The target was a flavin reductase family protein from Alcaligenaceae, or possibly one domain of it: MKLRSALAQFATGVAVITTVTSDNANVGLTVNSFSSVSLSPPLVLWSLAKKSQNLKLFEERHAFAVNVLTTAQVEVSNRFARAVDDRFRDIDWKPGIDAVPLISGCVATFECRTRHIIDAGDHKIFIGEVVRFNSDSAEPLLFLNSRYHRAIPLV

The starting design was an 89-residue minibinder: GDEERKKRVKKFYEEAAELLKKYIEEDDEGLKEDLKEAEEYFEKYLKSGDDKKQKKYAEKIADSLYSILNQLPNVDYDTVAKKINELLK

In silico complex, binder last:
């Protein structure tokens, strides 16, 4: 078993990281690397491949949002996993703090300001401080063994 | 025409799939299943004569190929992504 397939056995949520350019163009990408870091101060992290065309943008824009997806949002997840320019077409969203788009219908949204960027091999880790958040009662989308799943409680 | 569109989609699908296949390990069941799913939708694409169904199948092929591409660290991302995006035109 190779490292990639072993890591894929660790179930994660699925999120879309969003930001906005200085020209007011919305940008977003699907990740499964979102994690909590700290409650005081409220910190989260996510990581981005150095090969990403969005790397410089997220390094320069210190505002981003984490949009945690539901099981009803598989098509949103797939849309933001593509390298295309019109990802926000037909996506229901609203501007948040610093004009960063918030995708409607998510389990939770975390509006963040980047505090640290850490070089980590072929990725960079972005640590953000949460400045506003919202959550709803919704079924989170899971990613496990390269497949989308839903959660079923054991108890 | 329709025949020319199918030849173009076949070309780019086969090129993208071949580039990805070289990096999928023999014991990686998840990525192998994604590749098989892409092939199944490609076959449905070729058999379809309905423009709406063809568009939907092309999107499914692209989703499966992007799933593989996004999980492979050593692939020429831009080259493969451009080929996948030709399926969506």
């Amino acid at each position: 078993m190779k490292l990639r397939s072993a890591l894929a056995q660790f179930a994660t949520g699925v999120a879309v990281i969003t930001t906005v350019t200085s020209d007011n163009a919305n940008v977003g990408l699907t990740v499964n690397s979102f994690s909590s870091v700290s409650l005081s101060p409220p910190l989260v992290l996510w990581s981005l491949a150095k090969k990403s065309q969005n790397l410089k943008l997220f390094e320069e824009r210190h505002a981003f949002a984490v949009n945690v997806l539901t099981t009803a949002q598989v098509e949103v997840s797939n849309r933001f996993a593509r390298a295309v320019d019109d990802r926000f077409r037909d996506i229901d969203w609203k501007p948040g703090i610093d004009a960063v788009p918030l995708i409607s219908g998510c389990v939770a949204t975390f509006e963040c300001r980047t505090r640290h960027i850490i070089d980590a091999g072929d990725h960079k880790i972005f640590i953000g401080e949460v400045v506003r958040f919202n959550s709803d009662s919704a079924e989170p989308l899971l990613f496990l063994n390269s497949r989308y799943h839903r959660a079923i409680p054991l108890v | 025409g329709d025949e020319e569109r199918k030849k173009r989609v076949k070309k780019f699908y086969e090129e993208a799939a071949e580039l990805l296949k070289k990096y999928i390990e023999e014991d990686d069941e998840g990525l192998k299943e994604d590749l098989k799913e892409a092939e199944e939708y490609f076959e449905k694409y070729l058999k379809s004569g309905d423009d709406k169904k063809q568009k939907k199948y092309a999107e499914k092929i692209a989703d499966s190929l992007y799933s593989i591409l996004n999980q492979l660290p050593n692939v020429d991302y831009d080259t493969v992504a451009k080929k996948i995006n030709e399926l969506l035109k």

The site on the target was rich in positive charge. It included Met1, Lys2, Arg4 and Ser5 at the start of the chain, a loop carrying Lys51 and Gln53, a stretch from Asn78 to Val84 containing Arg82 and Ala83, and a patch around Phe143, Ser146 and Arg147. The binder met it with its second, third and fourth helices and two loops.

Every structure and effect described here came from computational prediction, not from measurement. Each mutant was compared with the parent sequence, meaning the best design up to that point.

The first mutant had lysine in place of Asp27 and aspartate in place of Glu33. Predicted affinity fell sharply. Asp27, in a binder loop, had made a hydrogen bond to the backbone of target Met1, while Glu33, on helix 2, had rested against target Arg147 and formed a salt bridge with it. The mutant could not be placed reliably on the target. Reversing a charge beside a basic surface and shortening a salt-bridging side chain were both plausible causes.

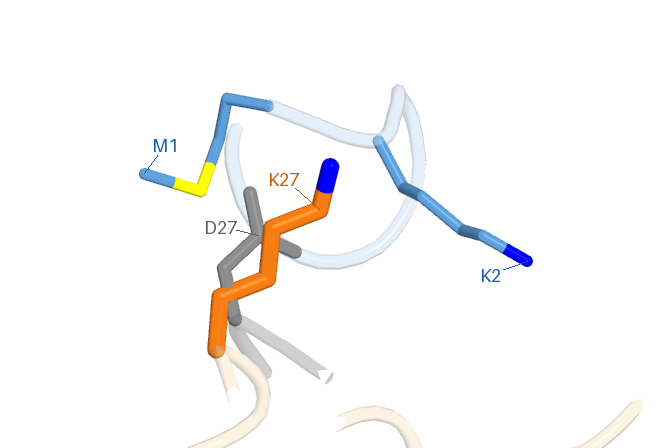
Lysine in place of Asp27 near target Met1 and Lys2, with the old side chain gray, the new one orange and target residues blue. The close-ups each come from a single predicted structure, whose polar contacts are dashed; the description keeps to bonds found in a majority of the models.

Methionine in place of Glu37, together with asparagine in place of Asp78, left predicted affinity about the same. On helix 2, Glu37's salt bridge to target Arg147 gave way to a glancing contact from methionine. On helix 4, asparagine kept the hydrogen bond to target Gln53, an interaction that needs no charge. New contacts elsewhere, with target Lys2, Arg4 and Ser5, may have offset the lost bridge. Neither mutation was kept.

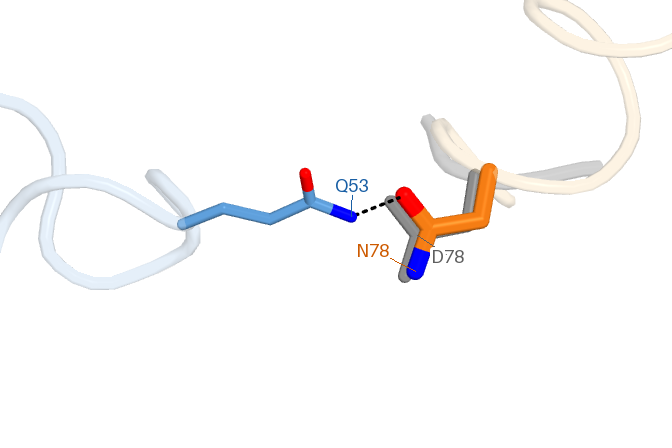
Asparagine in place of Asp78, beside target Gln53.

With isoleucine in place of Glu59 and phenylalanine in place of Tyr66, both on helix 3, the binder came out far behind in the prediction. Glu59 had only brushed target Arg82, but Tyr66 had lain against target Arg82 and Ala83 and hydrogen-bonded to the Ala83 backbone. No dependable model of the complex emerged. Phenylalanine keeps the ring but lacks the hydroxyl, so that bond may have mattered, although removing an acid near the arginine could also have contributed.

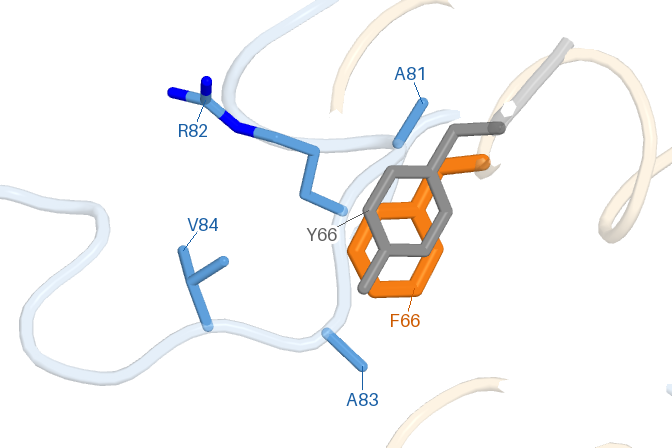
Phenylalanine in place of Tyr66, with target Ala81, Arg82, Ala83 and Val84.

A mutant carrying only glutamate in place of Tyr66 was predicted to bind much more weakly. Its position on the target was uncertain. An acid might seem a natural partner for target Arg82, but glutamate has neither a broad ring to lay against it nor a hydroxyl to donate a hydrogen bond. Opposite charge apparently could not replace the fit of tyrosine.

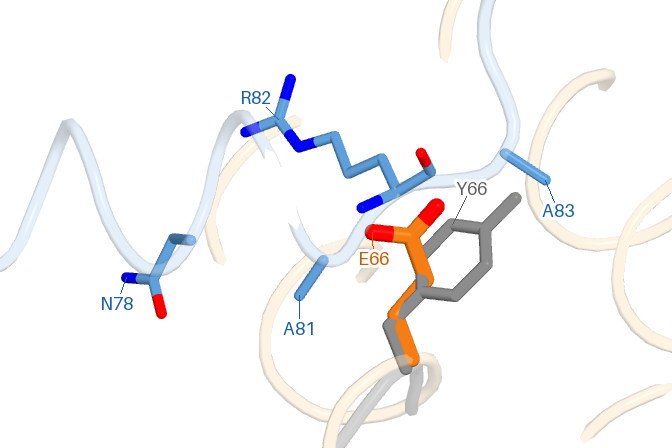
Glutamate in place of Tyr66, laid onto the parent's pose near target Asn78, Ala81, Arg82 and Ala83.

Next came two loop mutations, alanine in place of Glu25 and glutamate in place of Asn74. The mutant finished roughly level with the parent sequence in the prediction and was set aside. Alanine still sat against target Lys2, suggesting that this contact did not require a long side chain. Asn74 had grazed target Lys51, whereas Glu74 formed a salt bridge with target Lys2. One acid near that lysine was in effect exchanged for another, which may explain the even result.

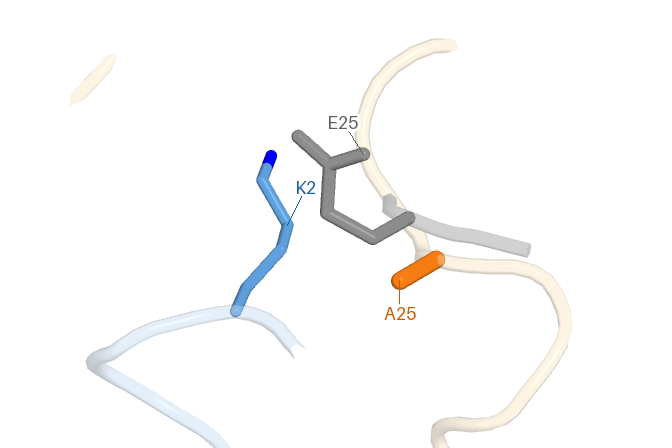
Alanine in place of Glu25, next to target Lys2.

Aspartate in place of Glu59 was paired with valine in place of Leu72, and predicted affinity rose. Where Glu59 had hardly met target Arg82, the shorter Asp59 made both a salt bridge and a backbone hydrogen bond with it. In the loop after helix 3, Leu72 had lacked a consistent target contact, and Val72 just reached target Arg4. Binder Asp27 and Asp28 gained hydrogen bonds to target Ser5, and binder Leu31 settled against target Ser146, while hydrogen bonds to target Arg4 and Lys51 were lost. The closer pairing with Arg82 offered a plausible explanation, though neither mutation was tested alone. Both entered the parent sequence.

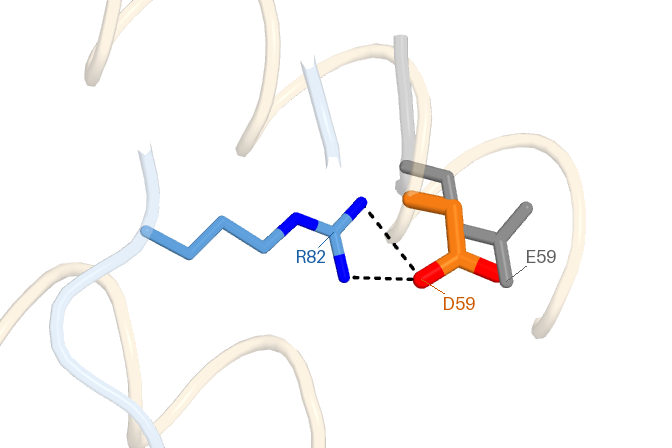
Aspartate in place of Glu59, beside target Arg82.

Tyrosine in place of Val72 sent predicted affinity steeply down. Valine had made only marginal contact with target Arg4, and the mutant had no trustworthy bound arrangement. With so little direct contact to lose, the likelier problem was that a bulky ring crowded the loop or the neighbouring target surface.

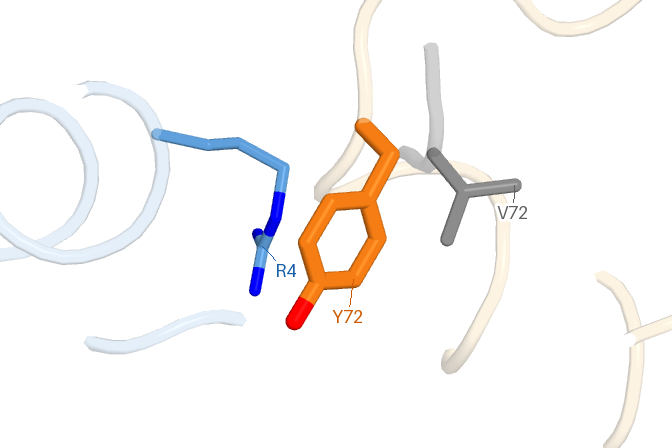
Tyrosine in place of Val72, laid onto the parent's pose near target Arg4.

The combination of leucine in place of Asp27 and aspartate in place of Glu33 was predicted to bind far more weakly. In the parent sequence, Asp27 touched target Met1 and hydrogen-bonded to target Ser5 and the backbone of target Lys2. Leucine, whose side chain cannot make such bonds, merely skimmed Ser5. Asp33 scarcely reached target Arg147, against which glutamate had packed. Binder Asp28 also lost its bonds to target Arg4 and Ser5, and binder Glu25 its contact with target Lys2, suggesting that the whole loop was disturbed. Because both replacements of Asp27 came with Asp33, the two positions' effects could not be separated.

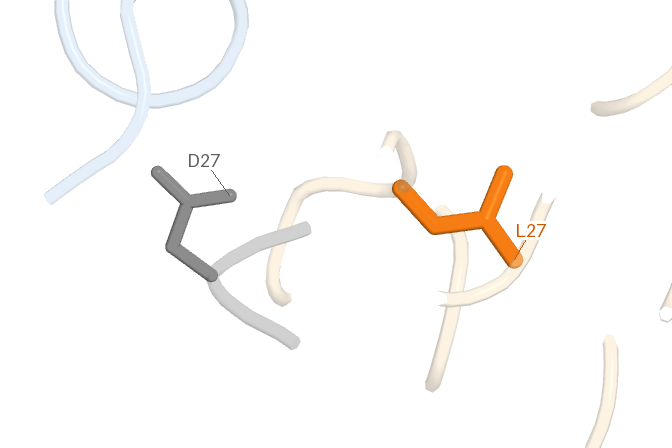
Leucine in place of Asp27, with the parent binder laid onto the mutant's pose.

Glutamate in place of Asp28 made little difference to predicted affinity. The longer acid preserved the salt bridge to target Arg4 but gave up the hydrogen bond to target Ser5, while binder Gln71 and Pro73 picked up contacts with the same arginine. This loop position seemed to accept an acid of either length. The parent sequence retained Asp28.

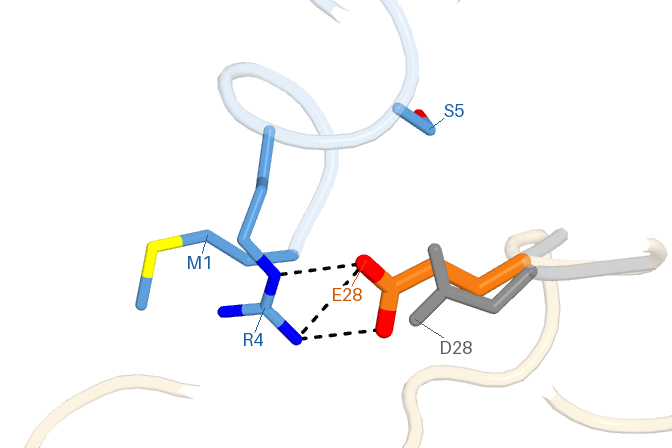
Glutamate in place of Asp28, with target Met1, Arg4 and Ser5.

With tryptophan in place of Val72, the mutant came out far behind in the prediction. Valine's light touch on target Arg4 had no identifiable replacement, since the complex could not be modelled with confidence. As with tyrosine, the result suggested that this position had no room for a large aromatic group.

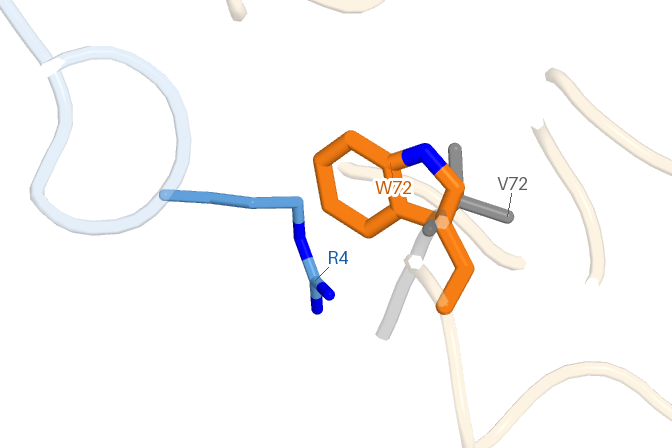
Tryptophan in place of Val72, near target Arg4.

Another mutant altered helix 3, putting aspartate in place of Tyr66 and glutamine in place of Leu69. Predicted affinity dropped a long way, and no clear binding mode was found. Aspartate removed the ring and hydroxyl that had engaged target Arg82 and Ala83, as glutamate had earlier. Leu69 had no stable contact with the target, so any harm from a polar residue there may have come through the binder's own packing.

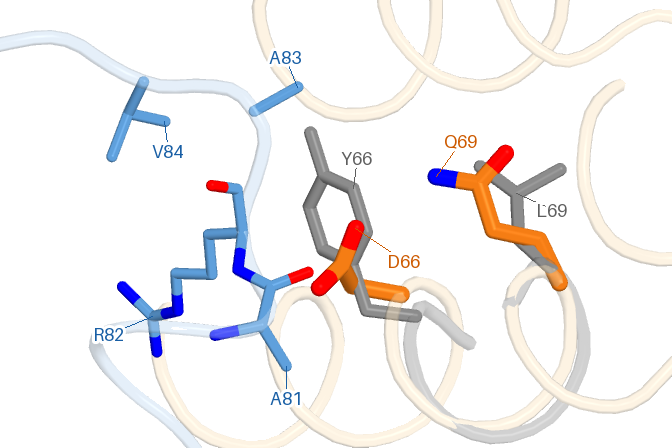
Aspartate in place of Tyr66 and glutamine in place of Leu69, laid onto the parent's pose by target Ala81 to Val84.

Glutamine in place of Leu31, on helix 2, was predicted to bind more weakly. Leucine had nestled against target Arg4 and Ser146, and glutamine made only faint contact with either. Hydrogen bonds appeared elsewhere, to target Arg4, Ser5 and Ser146, although binder Asp28 lost its own to Ser5. These apparently did not make up for the lost packing. Even a charged site offers nonpolar surface, such as the carbon stem of an arginine, which a leucine can cover.

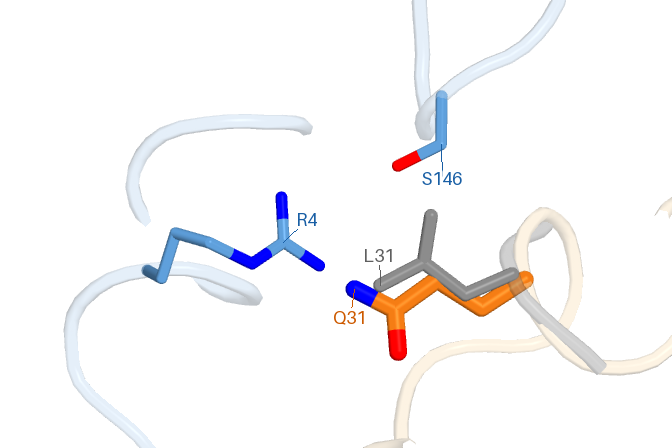
Glutamine in place of Leu31, with target Arg4 and Ser146.

When glutamate in place of Ser67 was combined with asparagine in place of Asp78, predicted affinity fell heavily. Ser67, on helix 3, had lightly touched target Ser146, whereas Glu67 lay against target Phe143. Asn78 hydrogen-bonded to target Gln53, where Asp78 in this parent had no lasting contact. Binder Gln71 gained a hydrogen bond to target Arg4, but binder Leu31 came away from target Ser146. Asn78 had earlier been part of a neutral pair, so suspicion fell, without proof, on pressing a larger, charged side chain against a nonpolar ring.

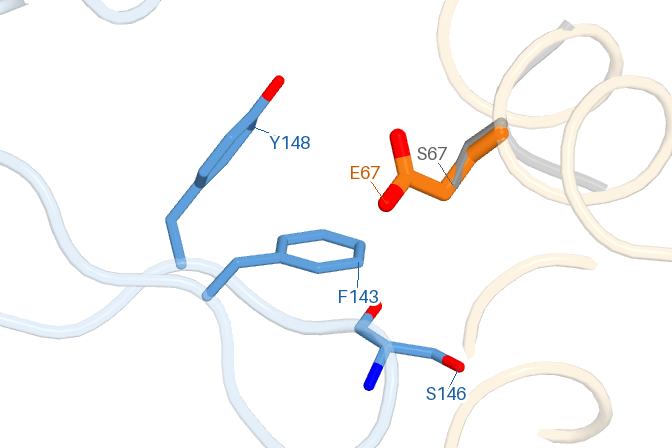
Glutamate in place of Ser67, near target Phe143, Ser146 and Tyr148.

Asparagine in place of Asp28 and glycine in place of Asp63 together put the binder far behind in the prediction. Asp28 had formed a salt bridge with target Arg4 and a hydrogen bond with target Ser5. Asp63 had bridged to target Arg82 and leaned on target Asn78. The mutant's placement was unresolved. It lacked a negative charge at two separate parts of the interface, and the flexible glycine may also have loosened helix 3. Any of these could have contributed.

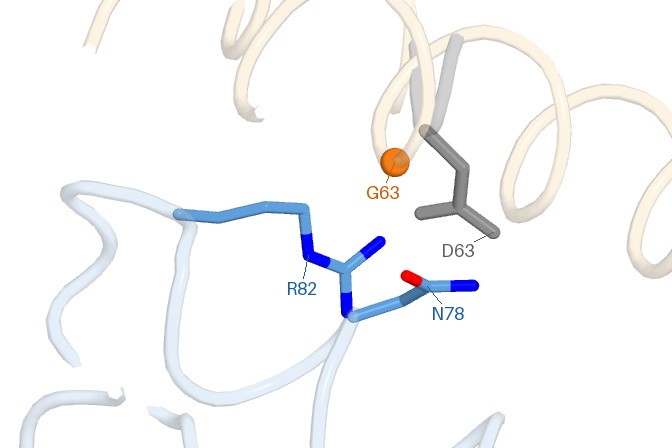
Glycine in place of Asp63, with target Asn78 and Arg82.

Asparagine in place of Asp34 was tried with leucine in place of Val72, which restored the starting residue there. This mutant was predicted to bind more tightly. On helix 2, Asp34's salt bridge to target Arg147 became hydrogen bonds from Asn34 to that arginine and to the backbone of target Ser146. An amide can both donate and accept hydrogen bonds, which may have suited this spot. Leu72, like valine, only grazed target Arg4, but binder Pro73 recovered its backbone hydrogen bond to target Lys51, and binder Tyr77 packed against target Ala83. The gain belonged to the pair, and both mutations were carried forward.

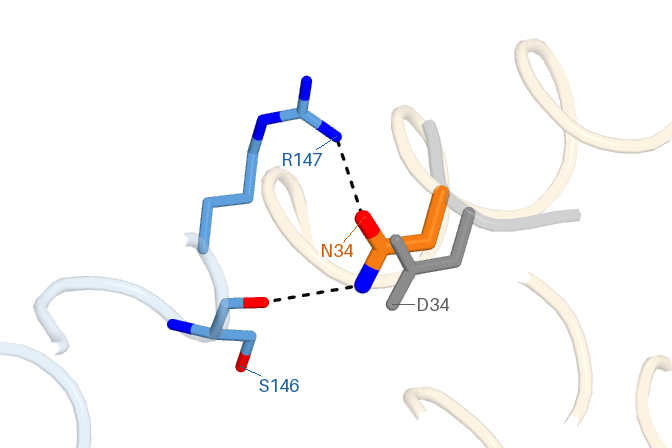
Asparagine in place of Asp34, beside target Ser146 and Arg147.

With glutamate in place of Pro73, the binder came out ahead in the prediction. Glu73 kept the backbone hydrogen bond to target Lys51 and added a salt bridge to target Arg4, which proline could not supply. Binder Asp27 gained contact with target Met1, while binder Gln71 let go of target Ser146 and binder Tyr77 of target Ala83. The added charge pair probably outweighed those losses, and the mutation was kept.

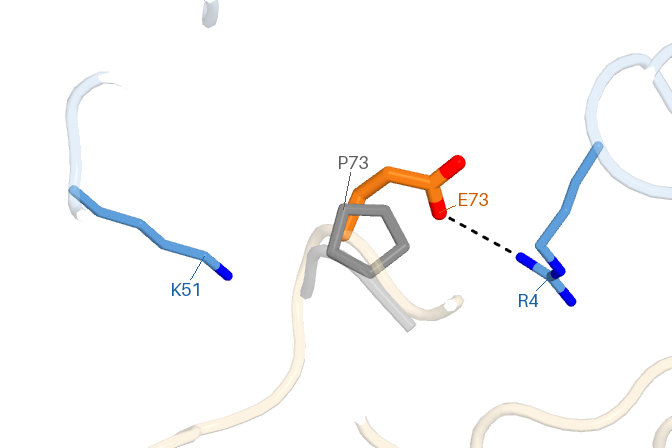
Glutamate in place of Pro73, with target Arg4 and Lys51.

That mutant was the best design overall: GDEERKKRVKKFYEEAAELLKKYIEEDDEGLKENLKEAEEYFEKYLKSGDDKKQKKYADKIADSLYSILNQLENVDYDTVAKKINELLK

It differed from the start by asparagine in place of Asp34, aspartate in place of Glu59 and glutamate in place of Pro73. It was predicted to bind far more tightly than the starting design, and its interface was modelled with confidence.

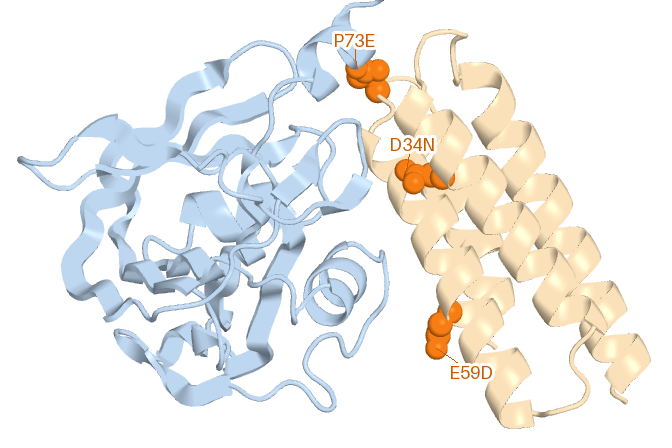
The final complex, with the target pale blue, the binder pale orange and side chains that differ from the start as orange spheres.

Overall, the predictions favored a binder that met the target's arginines with well-placed acids and close packing. Binder Asp28 and Glu73 paired with target Arg4, and binder Asp59 and Asp63 with target Arg82. Binder Glu33, Asn34 and Glu37 surrounded target Arg147, though the bridge from Glu37 appeared dispensable. The favored designs also kept tyrosine at binder position 66 against target Arg82 and Ala83, nonpolar leucine at 31 against target Ser146, and aspartate at 27 to hydrogen-bond with the start of the target chain. Binder Asn70 and Asn85, never varied, bonded to the backbone of target Ala81 and Ala83. Binder position 28 accepted either acid, and position 72 either leucine or valine.

The predictions disfavored large aromatics at binder position 72, an acid at 66 and glutamine at 31. On the less direct evidence of paired mutations, they also argued against removing the acids at 27, 28 and 63, shortening Glu33, dropping the hydroxyl of Tyr66 or putting glutamate at 67. Even on this basic site, added negative charge appeared useful only where it reached a positive partner without displacing important packing.